# Side-chain substitutions in a nanobody designed against a bacterial spermine/spermidine acetyltransferase

Target, spermine/spermidine acetyltransferase: MYKYREATENDFNEICSLIKSREEMFLVYPKGNYPLTVAQITELSKERMELTVAVDEFGIVGFANIYDYNENEYVFIGNVIIEKQYRGKGLGKEIVSYMLEKAFVKYGLCEVRISVFSENIPALLLYSNFGFTPYALEERKNHEGRRVALIHMKMENNRLKGILLASRKK

Starting nanobody (VHH): QVQLQESGGGLVQAGGSLRLSCAASGYTDNIFGMGWYRQAPGKEREFVAAIFLSGTTNYADSVKGRFTISRDNAKNTVYLQMNSLKPEDTAVYYCAAIVTRGGLYEYWGQGTQVTVSS

In silico complex, binder last:
């Protein structure tokens, strides 16, 4: 069972160790440089919101945050990172669900967005299974200089007017 | 998909207490939030309380301070503790769950009657 909490500066070193290769860095934090450093996470923390870690008895095993907050409209979930040995075990589903709660309940937003590279098949399938749908694509170059698509996906809360509307307090 | 089973309804005198339970089964690892609605005869279904993954809770103004929602994660069960009951709390109480599977979807229980006599 995983616990979720806000990241603090004491967590940054462990968060950095979640990314083990240049390939992984590209998929989850393409604006940064491998290896991920405490300095880079520190700068990220100034620009992003709701920095969140997933923790088990062995330490930090996942990370995510939100960004590009648009009041009363949408926010992006970003930098979803799962420890390699924990992939395919439901942790991705759990951390995305936790970040969805922040967006829909804490911030009362109508829409959540997430971006995923075309090469990241596991993440693309995960987000599609949640009900995220593509709305735009952008061309990018991967860490080897090859063309890839950055796929922008979204999920709306207009189907859950009862419970979510009550949680949004006017 | 998720099935919801309510229990704990009944007849109680004004000022009394009841505790409702809602057990979830099926795709319970996809539950985003759970809550309670109520519907009195001739009225529309209205929100009562909700609890989400983080433990965040929300209440309708009419029940704040009197009702408490809680969750037992080990049993996928939510409870509604209803104290200081009033005749206007008389309604069928429905459990609802929000599930994240191919989108955000609501599932509903069959309801349990709560009757508060004066």
């Amino acid at each position: 069972m995983y616990k979720y909490r806000e990241a603090t500066e004491n967590d940054f070193n462990e968060i950095c160790s979640l990314i083990k290769s240049r390939e992984e860095m590209f998929l989850v934090y393409p604006k940064g440089n491998y290896p991920l450093t405490v300095a880079q996470i520190t700068e990220l923390s100034k620009e992003r919101m709701e920095l969140t870690v997933a923790v088990d008895e062995f330490g930090i095993v996942g990370f995510a945050n939100i960004y590009d907050y648009n009041e009363n409209e949408y926010v992006f979930i970003g930098n979803v990172i799962i420890e390699k040995q924990y992939r395919g075990k439901g942790l991705g589903k759990e951390i995305v669900s936790y970040m969805l709660e922040k967006a829909f309940v804490k911030y009362g937003l109508c829409e959540v967005r997430i971006s995923v590279f075309s090469e990241n098949i596991p993440a693309l399938l995960l987000y599609s299974n949640f009900g995220f749908t593509p709305y735009a694509l952008e061309e990018r170059k991967n860490h080897e200089g090859r063309r890839v698509a950055l796929i922008h996906m979204k999920m709306e809360n207009n189907r859950l007017k009862g419970i979510l509307l009550a949680s949004r307090k006017k | 998909q998720v099935q919801l089973q309510e229990s704990g309804g009944g007849l109680v005198q004004a000022g009394g207490s009841l505790r409702l339970s809602c057990a979830a089964s099926g795709y319970t690892d996809n539950i985003f939030g759970m809550g309670w609605y109520r519907q009195a005869p001739g009225k529309e279904r209205e929100f009562v309380a909700a609890i989400f993954l983080s433990g965040t809770t929300n209440y309708a103004d009419s029940v704040k301070g009197r009702f408490t929602i809680s969750r037992d994660n080990a049993k996928n069960t939510v409870y509604l503790q209803m104290n200081s009951l009033k005749p206007e709390d008389t309604a069928v109480y429905y459990c609802a769950a929000i599930v994240t599977r191919g989108g955000l979807y609501e599932y509903w229980g069959q309801g349990t009657q709560v009757t508060v006599s004066s």

The site comprises a target helix running through K93 to V105, a helical patch at N129 and F130, and a strand, loop and helix spanning K154 to S167. The nanobody's CDR1 and CDR2 face the first helix, CDR3 reaches the patch, strand and loop, and framework residues Y37 and F47 lie against the last helix. Both chains are numbered sequentially, without an antibody numbering scheme.

All structures and binding outcomes here are computed, and none has been measured. Each variant is built on and compared with the template, the best design so far, initially the starting nanobody. Substitutions always refer to the binder.

## 1. N30E

N30E leaves the ranking essentially unchanged. In CDR1, N30 hydrogen-bonds to target K93, whereas E30 packs against that lysine and forms a salt bridge. The charges are complementary, but the cost of desolvating them may cancel the gain. The template keeps N30.

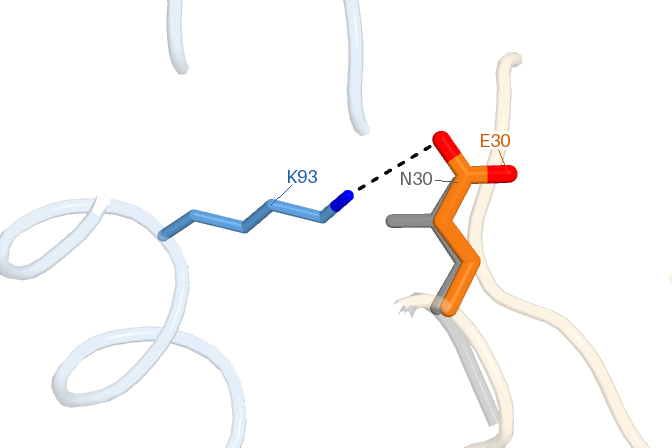
N30E beside target K93, with the old side chain gray, the new one orange and target residues blue. These views use one predicted model apiece and draw its polar contacts as dashes; some don't hold up in repeat predictions, and the text doesn't count them.

## 2. F32Y+A50V

F32Y+A50V ranks much lower and cannot be placed reliably on the target. The template's F32, in CDR1, rests on target L100, E101, F104 and V105, while A50 in CDR2 only grazes target I163. A tyrosine hydroxyl may suit that largely nonpolar surface poorly, although the branched valine could also be responsible.

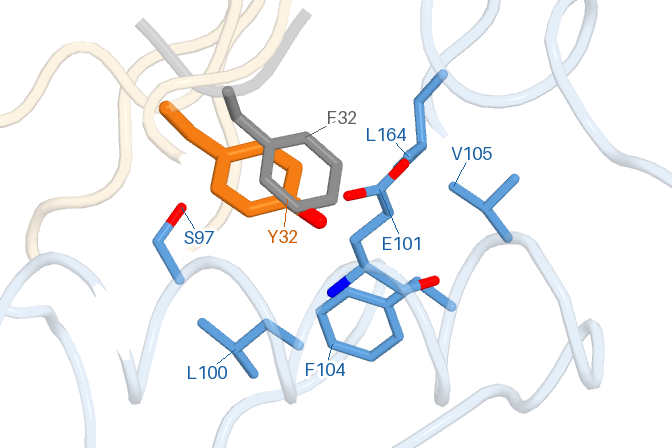
F32Y with target S97, L100, E101, F104, V105 and L164.

## 3. S54G+G103T

The predicted effect of S54G+G103T is strongly negative, and no dependable pose emerges. Glycine removes the CDR2 side chain that packs on target Y98 and hydrogen-bonds to target E101. Threonine adds a branch in CDR3 where G103 makes a backbone hydrogen bond with target F130. Either could disturb the fit.

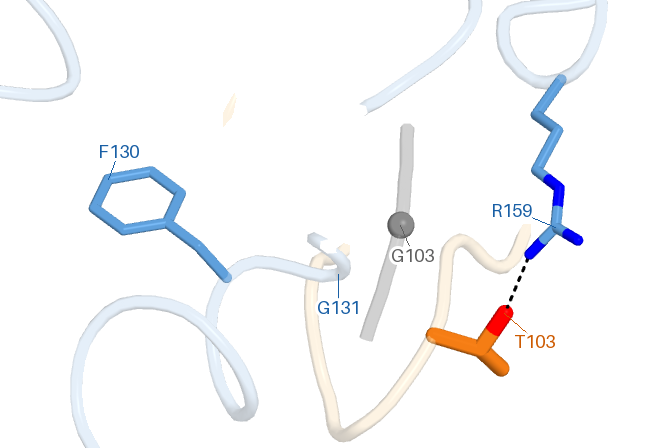
G103T with target F130, G131 and R159.

## 4. F32R+L104Y

F32R+L104Y ranks lower, with a shifted pose. Of the phenylalanine's target partners, R32 retains only V105. In CDR3, L104 had packed on target F104, M155, N157 and L160; Y104 instead covers the helical surface that F32 occupied and hydrogen-bonds to target S97 and N157. The tyrosine seems an incomplete replacement for separate hydrophobic anchors.

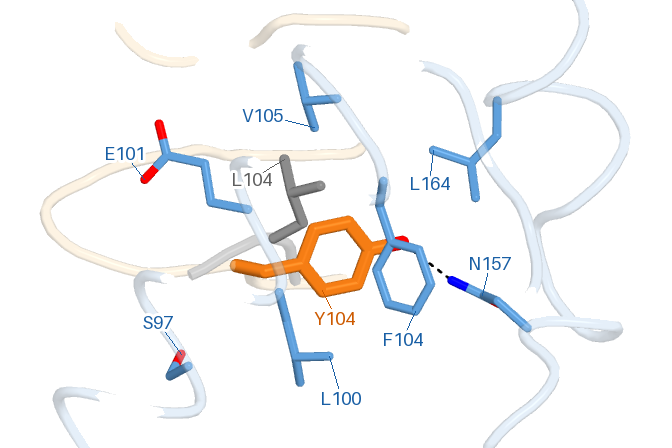
L104Y with target S97, L100, E101, F104, V105, N157 and L164, the old binder laid onto the new pose.

## 5. N58S+I98L

With N58S+I98L the ranking falls steeply. N58 in CDR2 only brushes the target, and serine makes no lasting contact. In CDR3, I98 packs on target L160, I163 and L164, but L98 meets L164 and L165. The pose moves, and binder F32 loses target F104 and V105. Side-chain shape may matter at 98, though its effect is not isolated.

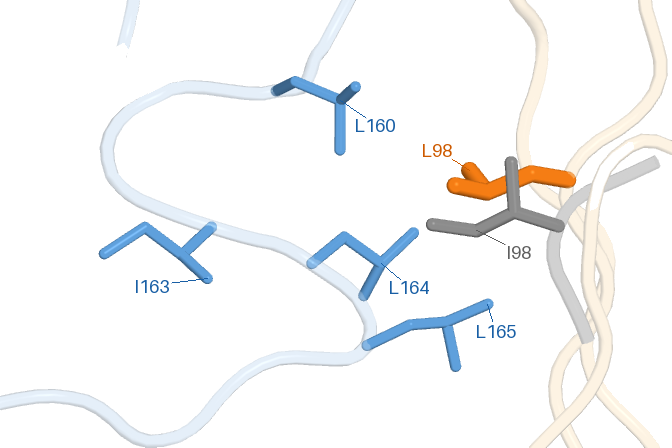
I98L with target L160, I163, L164 and L165.

## 6. N58P+G102P

N58P+G102P has a negative predicted effect. Neither proline holds a contact, and the backbone hydrogen bond from CDR3's G102 to target N129 disappears. Binder F32 again leaves target F104 and V105. Proline lacks an amide hydrogen and restricts the backbone, which could be costly in either loop.

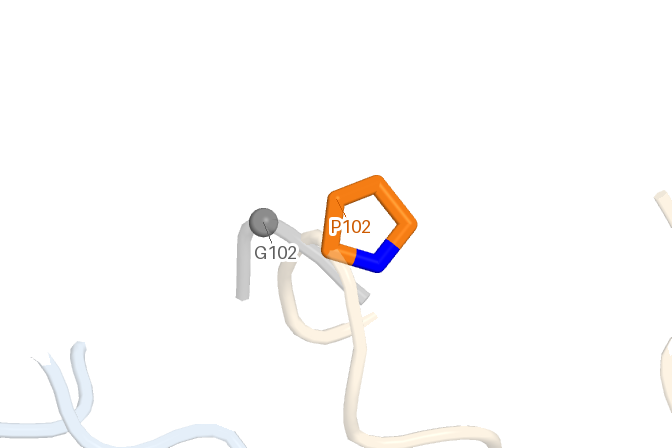
G102P, with the old binder laid onto the new pose and no target residue near enough to draw.

## 7. L53D+N58G

L53D+N58G ranks far below the template, and its binding mode is uncertain. L53 in CDR2 packs on target S97, and its backbone hydrogen-bonds to target E101. Aspartate would bring a negative charge near that glutamate, while glycine at 58 could loosen the loop.

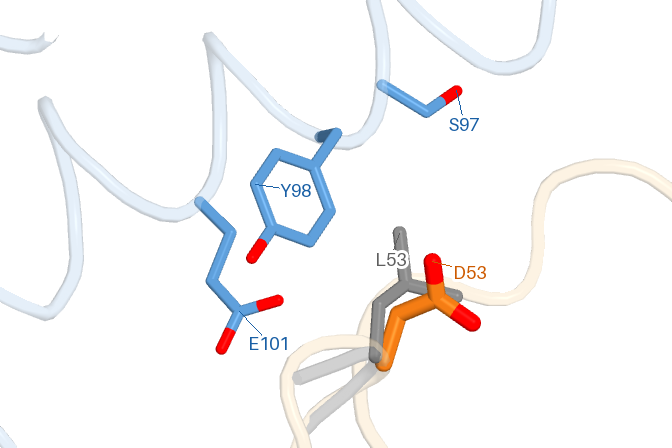
L53D with target S97, Y98 and E101, the variant laid onto the earlier design's pose.

## 8. F32H

F32H alone has a large negative predicted effect, leaving no credible pose. Histidine keeps an aromatic ring but is smaller and more polar than phenylalanine. The surface around target L100, F104 and V105 therefore appears to need substantial hydrophobic cover.

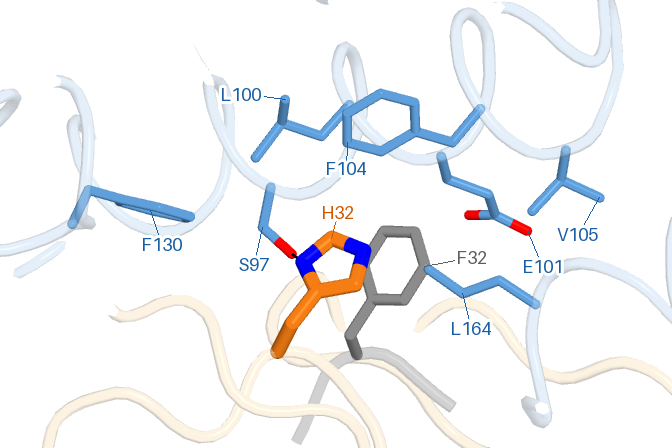
F32H with target S97, L100, E101, F104, V105, F130 and L164.

## 9. E106D

E106D ranks much lower, and the model cannot settle on a placement. E106 in CDR3 only skims the target from R159 to I163, and aspartate preserves its charge while shortening its reach. Such light contacts do not explain so large a loss.

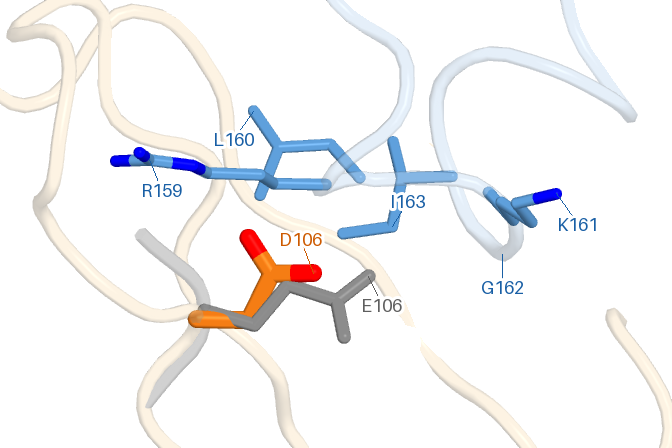
E106D with target R159, L160, K161, G162 and I163, the variant laid onto the earlier design's pose.

## 10. Y59L+Y105R

Y59L+Y105R ranks higher and becomes the template. Position 59 in CDR2 has no persistent target contact before or after. In CDR3, Y105 hydrogen-bonds to target R159, whereas R105 has no regular partner. That bond is evidently dispensable, but the contacts do not account for the gain.

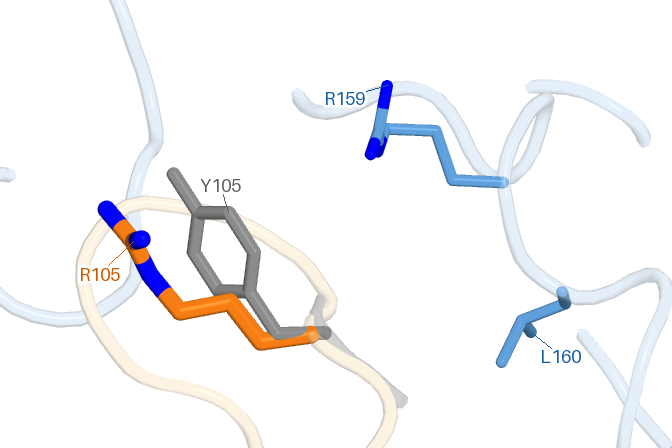
Y105R with target R159 and L160.

## 11. R101G+G103S

For R101G+G103S, the predicted effect is negative. CDR3 position 101 touches the target only lightly as either residue. S103 hydrogen-bonds to target N158, replacing the glycine's backbone bond to target F130, and binder G102 loses its bond to target N129. The loop's new contacts apparently fail to compensate.

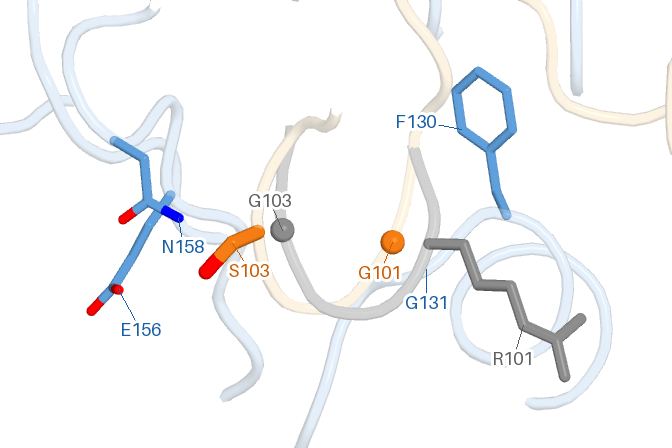
R101G+G103S with target F130, G131, E156 and N158, the old binder laid onto the new pose.

## 12. F52I+L59W

F52I+L59W falls far lower in the ranking. In CDR2, I52 packs on target E101 and V105 just as F52 does, and W59 merely grazes target S167. The losses lie elsewhere: binder F32 leaves target F104 and V105, and binder L53 loses its backbone bond to target E101. The ring at 52 may support its neighbours, but the tryptophan could equally disturb them.

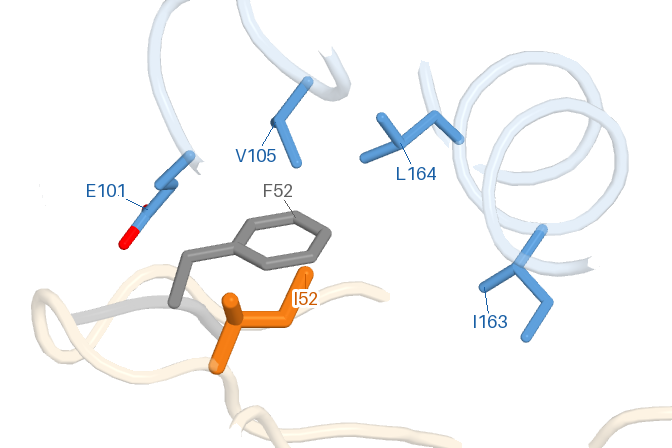
F52I with target E101, V105, I163 and L164.

## 13. S54G

On its own, S54G ranks lower. Glycine keeps the backbone hydrogen bond to target E101 but loses the side-chain bond and the packing on target Y98. Binder T56 gains hydrogen bonds to E101 without rescuing the variant, suggesting that the serine side chain is itself useful.

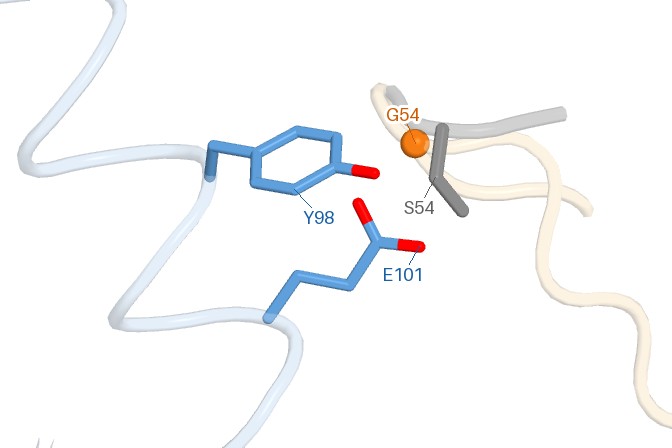
S54G with target Y98 and E101.

## 14. F32W+G103S

The predicted effect of F32W+G103S is positive, and both substitutions enter the template. In a shifted pose, W32 packs on target S97, L100, E101 and F104, no longer reaching V105, and hydrogen-bonds to the S97 side chain and backbone. Indole offers a broad nonpolar face together with a donor, which plausibly suits this surface.

S103 packs on target E156, giving up the glycine's bond to target F130, and binder N30 trades target K93 for the backbone of N129 and F130. G103S also appears in the lower-ranking variant 11, but with a different partner, so neither substitution can take sole credit.

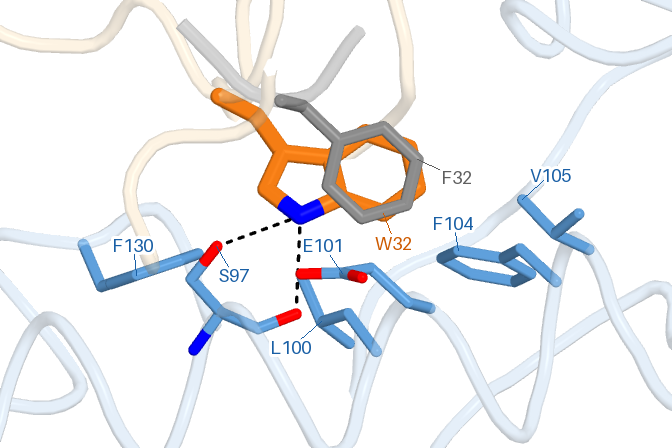
F32W with target S97, L100, E101, F104, V105 and F130.

## 15. S103V+L104Y

S103V+L104Y ranks much lower and yields no trustworthy pose. In the template, S103 lies against target E156, while L104 packs on target F104 and N157 and makes a backbone hydrogen bond with E156. Branching at 103 or a bulky ring at 104 may crowd this close approach to the strand.

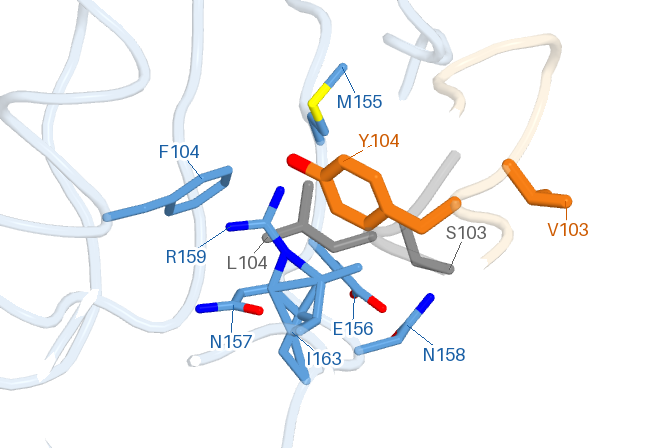
S103V+L104Y with target F104, M155, E156, N157, N158, R159 and I163.

## 16. A50L

A50L ranks higher and is carried forward. A50 packs on target L165, yet the larger leucine only brushes target S167. Binder W32 gains target L164, while binder F47 loses target L165 and binder I98 loses target I163. The benefit may be indirect, arising from how the last helix settles against the nanobody.

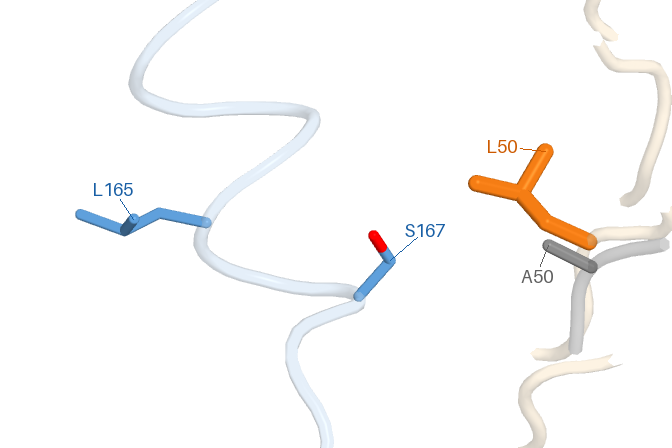
A50L with target L165 and S167.

## 17. W32F+S54A

W32F+S54A has a negative predicted effect, so the template stands. F32 retains target S97, L100 and E101, but lacks the tryptophan's hydrogen bonds and its reach to F104, F130 and L164. A54 still packs on target Y4 and Y98 but loses the serine's bonds to S97 and E101. Both losses plausibly contribute.

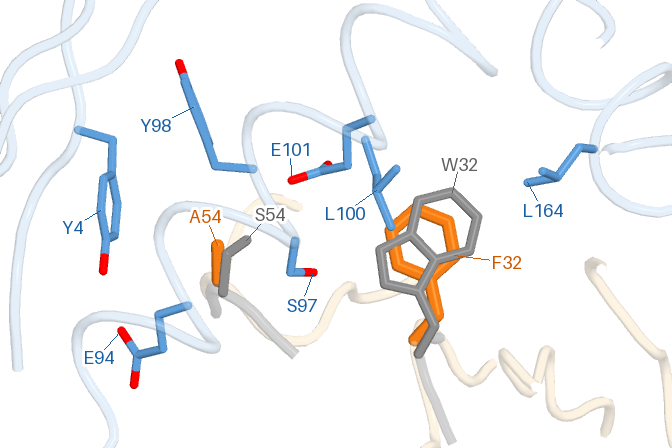
W32F+S54A with target Y4, E94, S97, Y98, L100, E101 and L164.

## The final design and what the target favors

The best design is variant 16, carrying F32W+A50L+Y59L+G103S+Y105R. It ranks far higher than the starting nanobody, and its interface is predicted with confidence.

Final nanobody: QVQLQESGGGLVQAGGSLRLSCAASGYTDNIWGMGWYRQAPGKEREFVALIFLSGTTNLADSVKGRFTISRDNAKNTVYLQMNSLKPEDTAVYYCAAIVTRGSLREYWGQGTQVTVSS

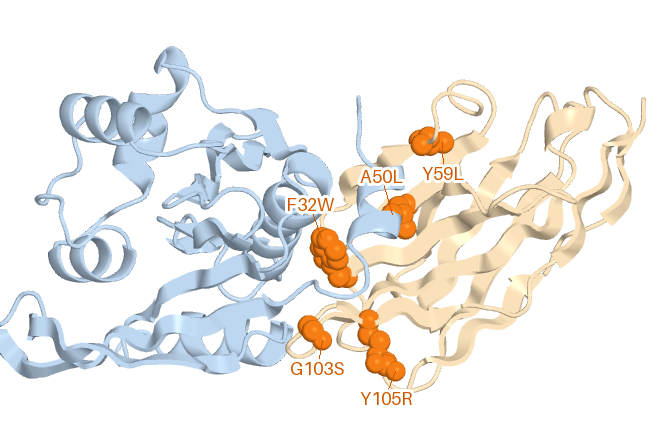
The final complex, with the target pale blue, the binder pale orange and side chains that differ from the start as orange spheres.

The predictions favor a large, mostly nonpolar aromatic at binder position 32, preferably tryptophan in the final context, covering target L100, F104, F130 and L164 and hydrogen-bonding to S97. Beside it, they favor serine at 54 for its hydroxyl near target E101, with hydrophobic F52 and L53 along the same helix.

In CDR3, the preferred arrangement places I98 and L104 against target L160, with L104 also meeting F104 and M155. Small residues at 102 and 103 appear to let the loop hydrogen-bond to the target backbone at G131 and E156. Framework Y37 and F47 cover the last helix, and leucine is favored over alanine at nearby position 50.

The clearest substitutions to avoid are F32H, S54G and E106D, each unfavorable alone. Proline at 102, branched residues at 103, tyrosine at 104 and aspartate at 53 are also suspect, although they appear only in pairs. Charge matching is a weaker guide: a salt bridge to target K93 brings no predicted gain, and the final design tolerates binder R105 near target R159.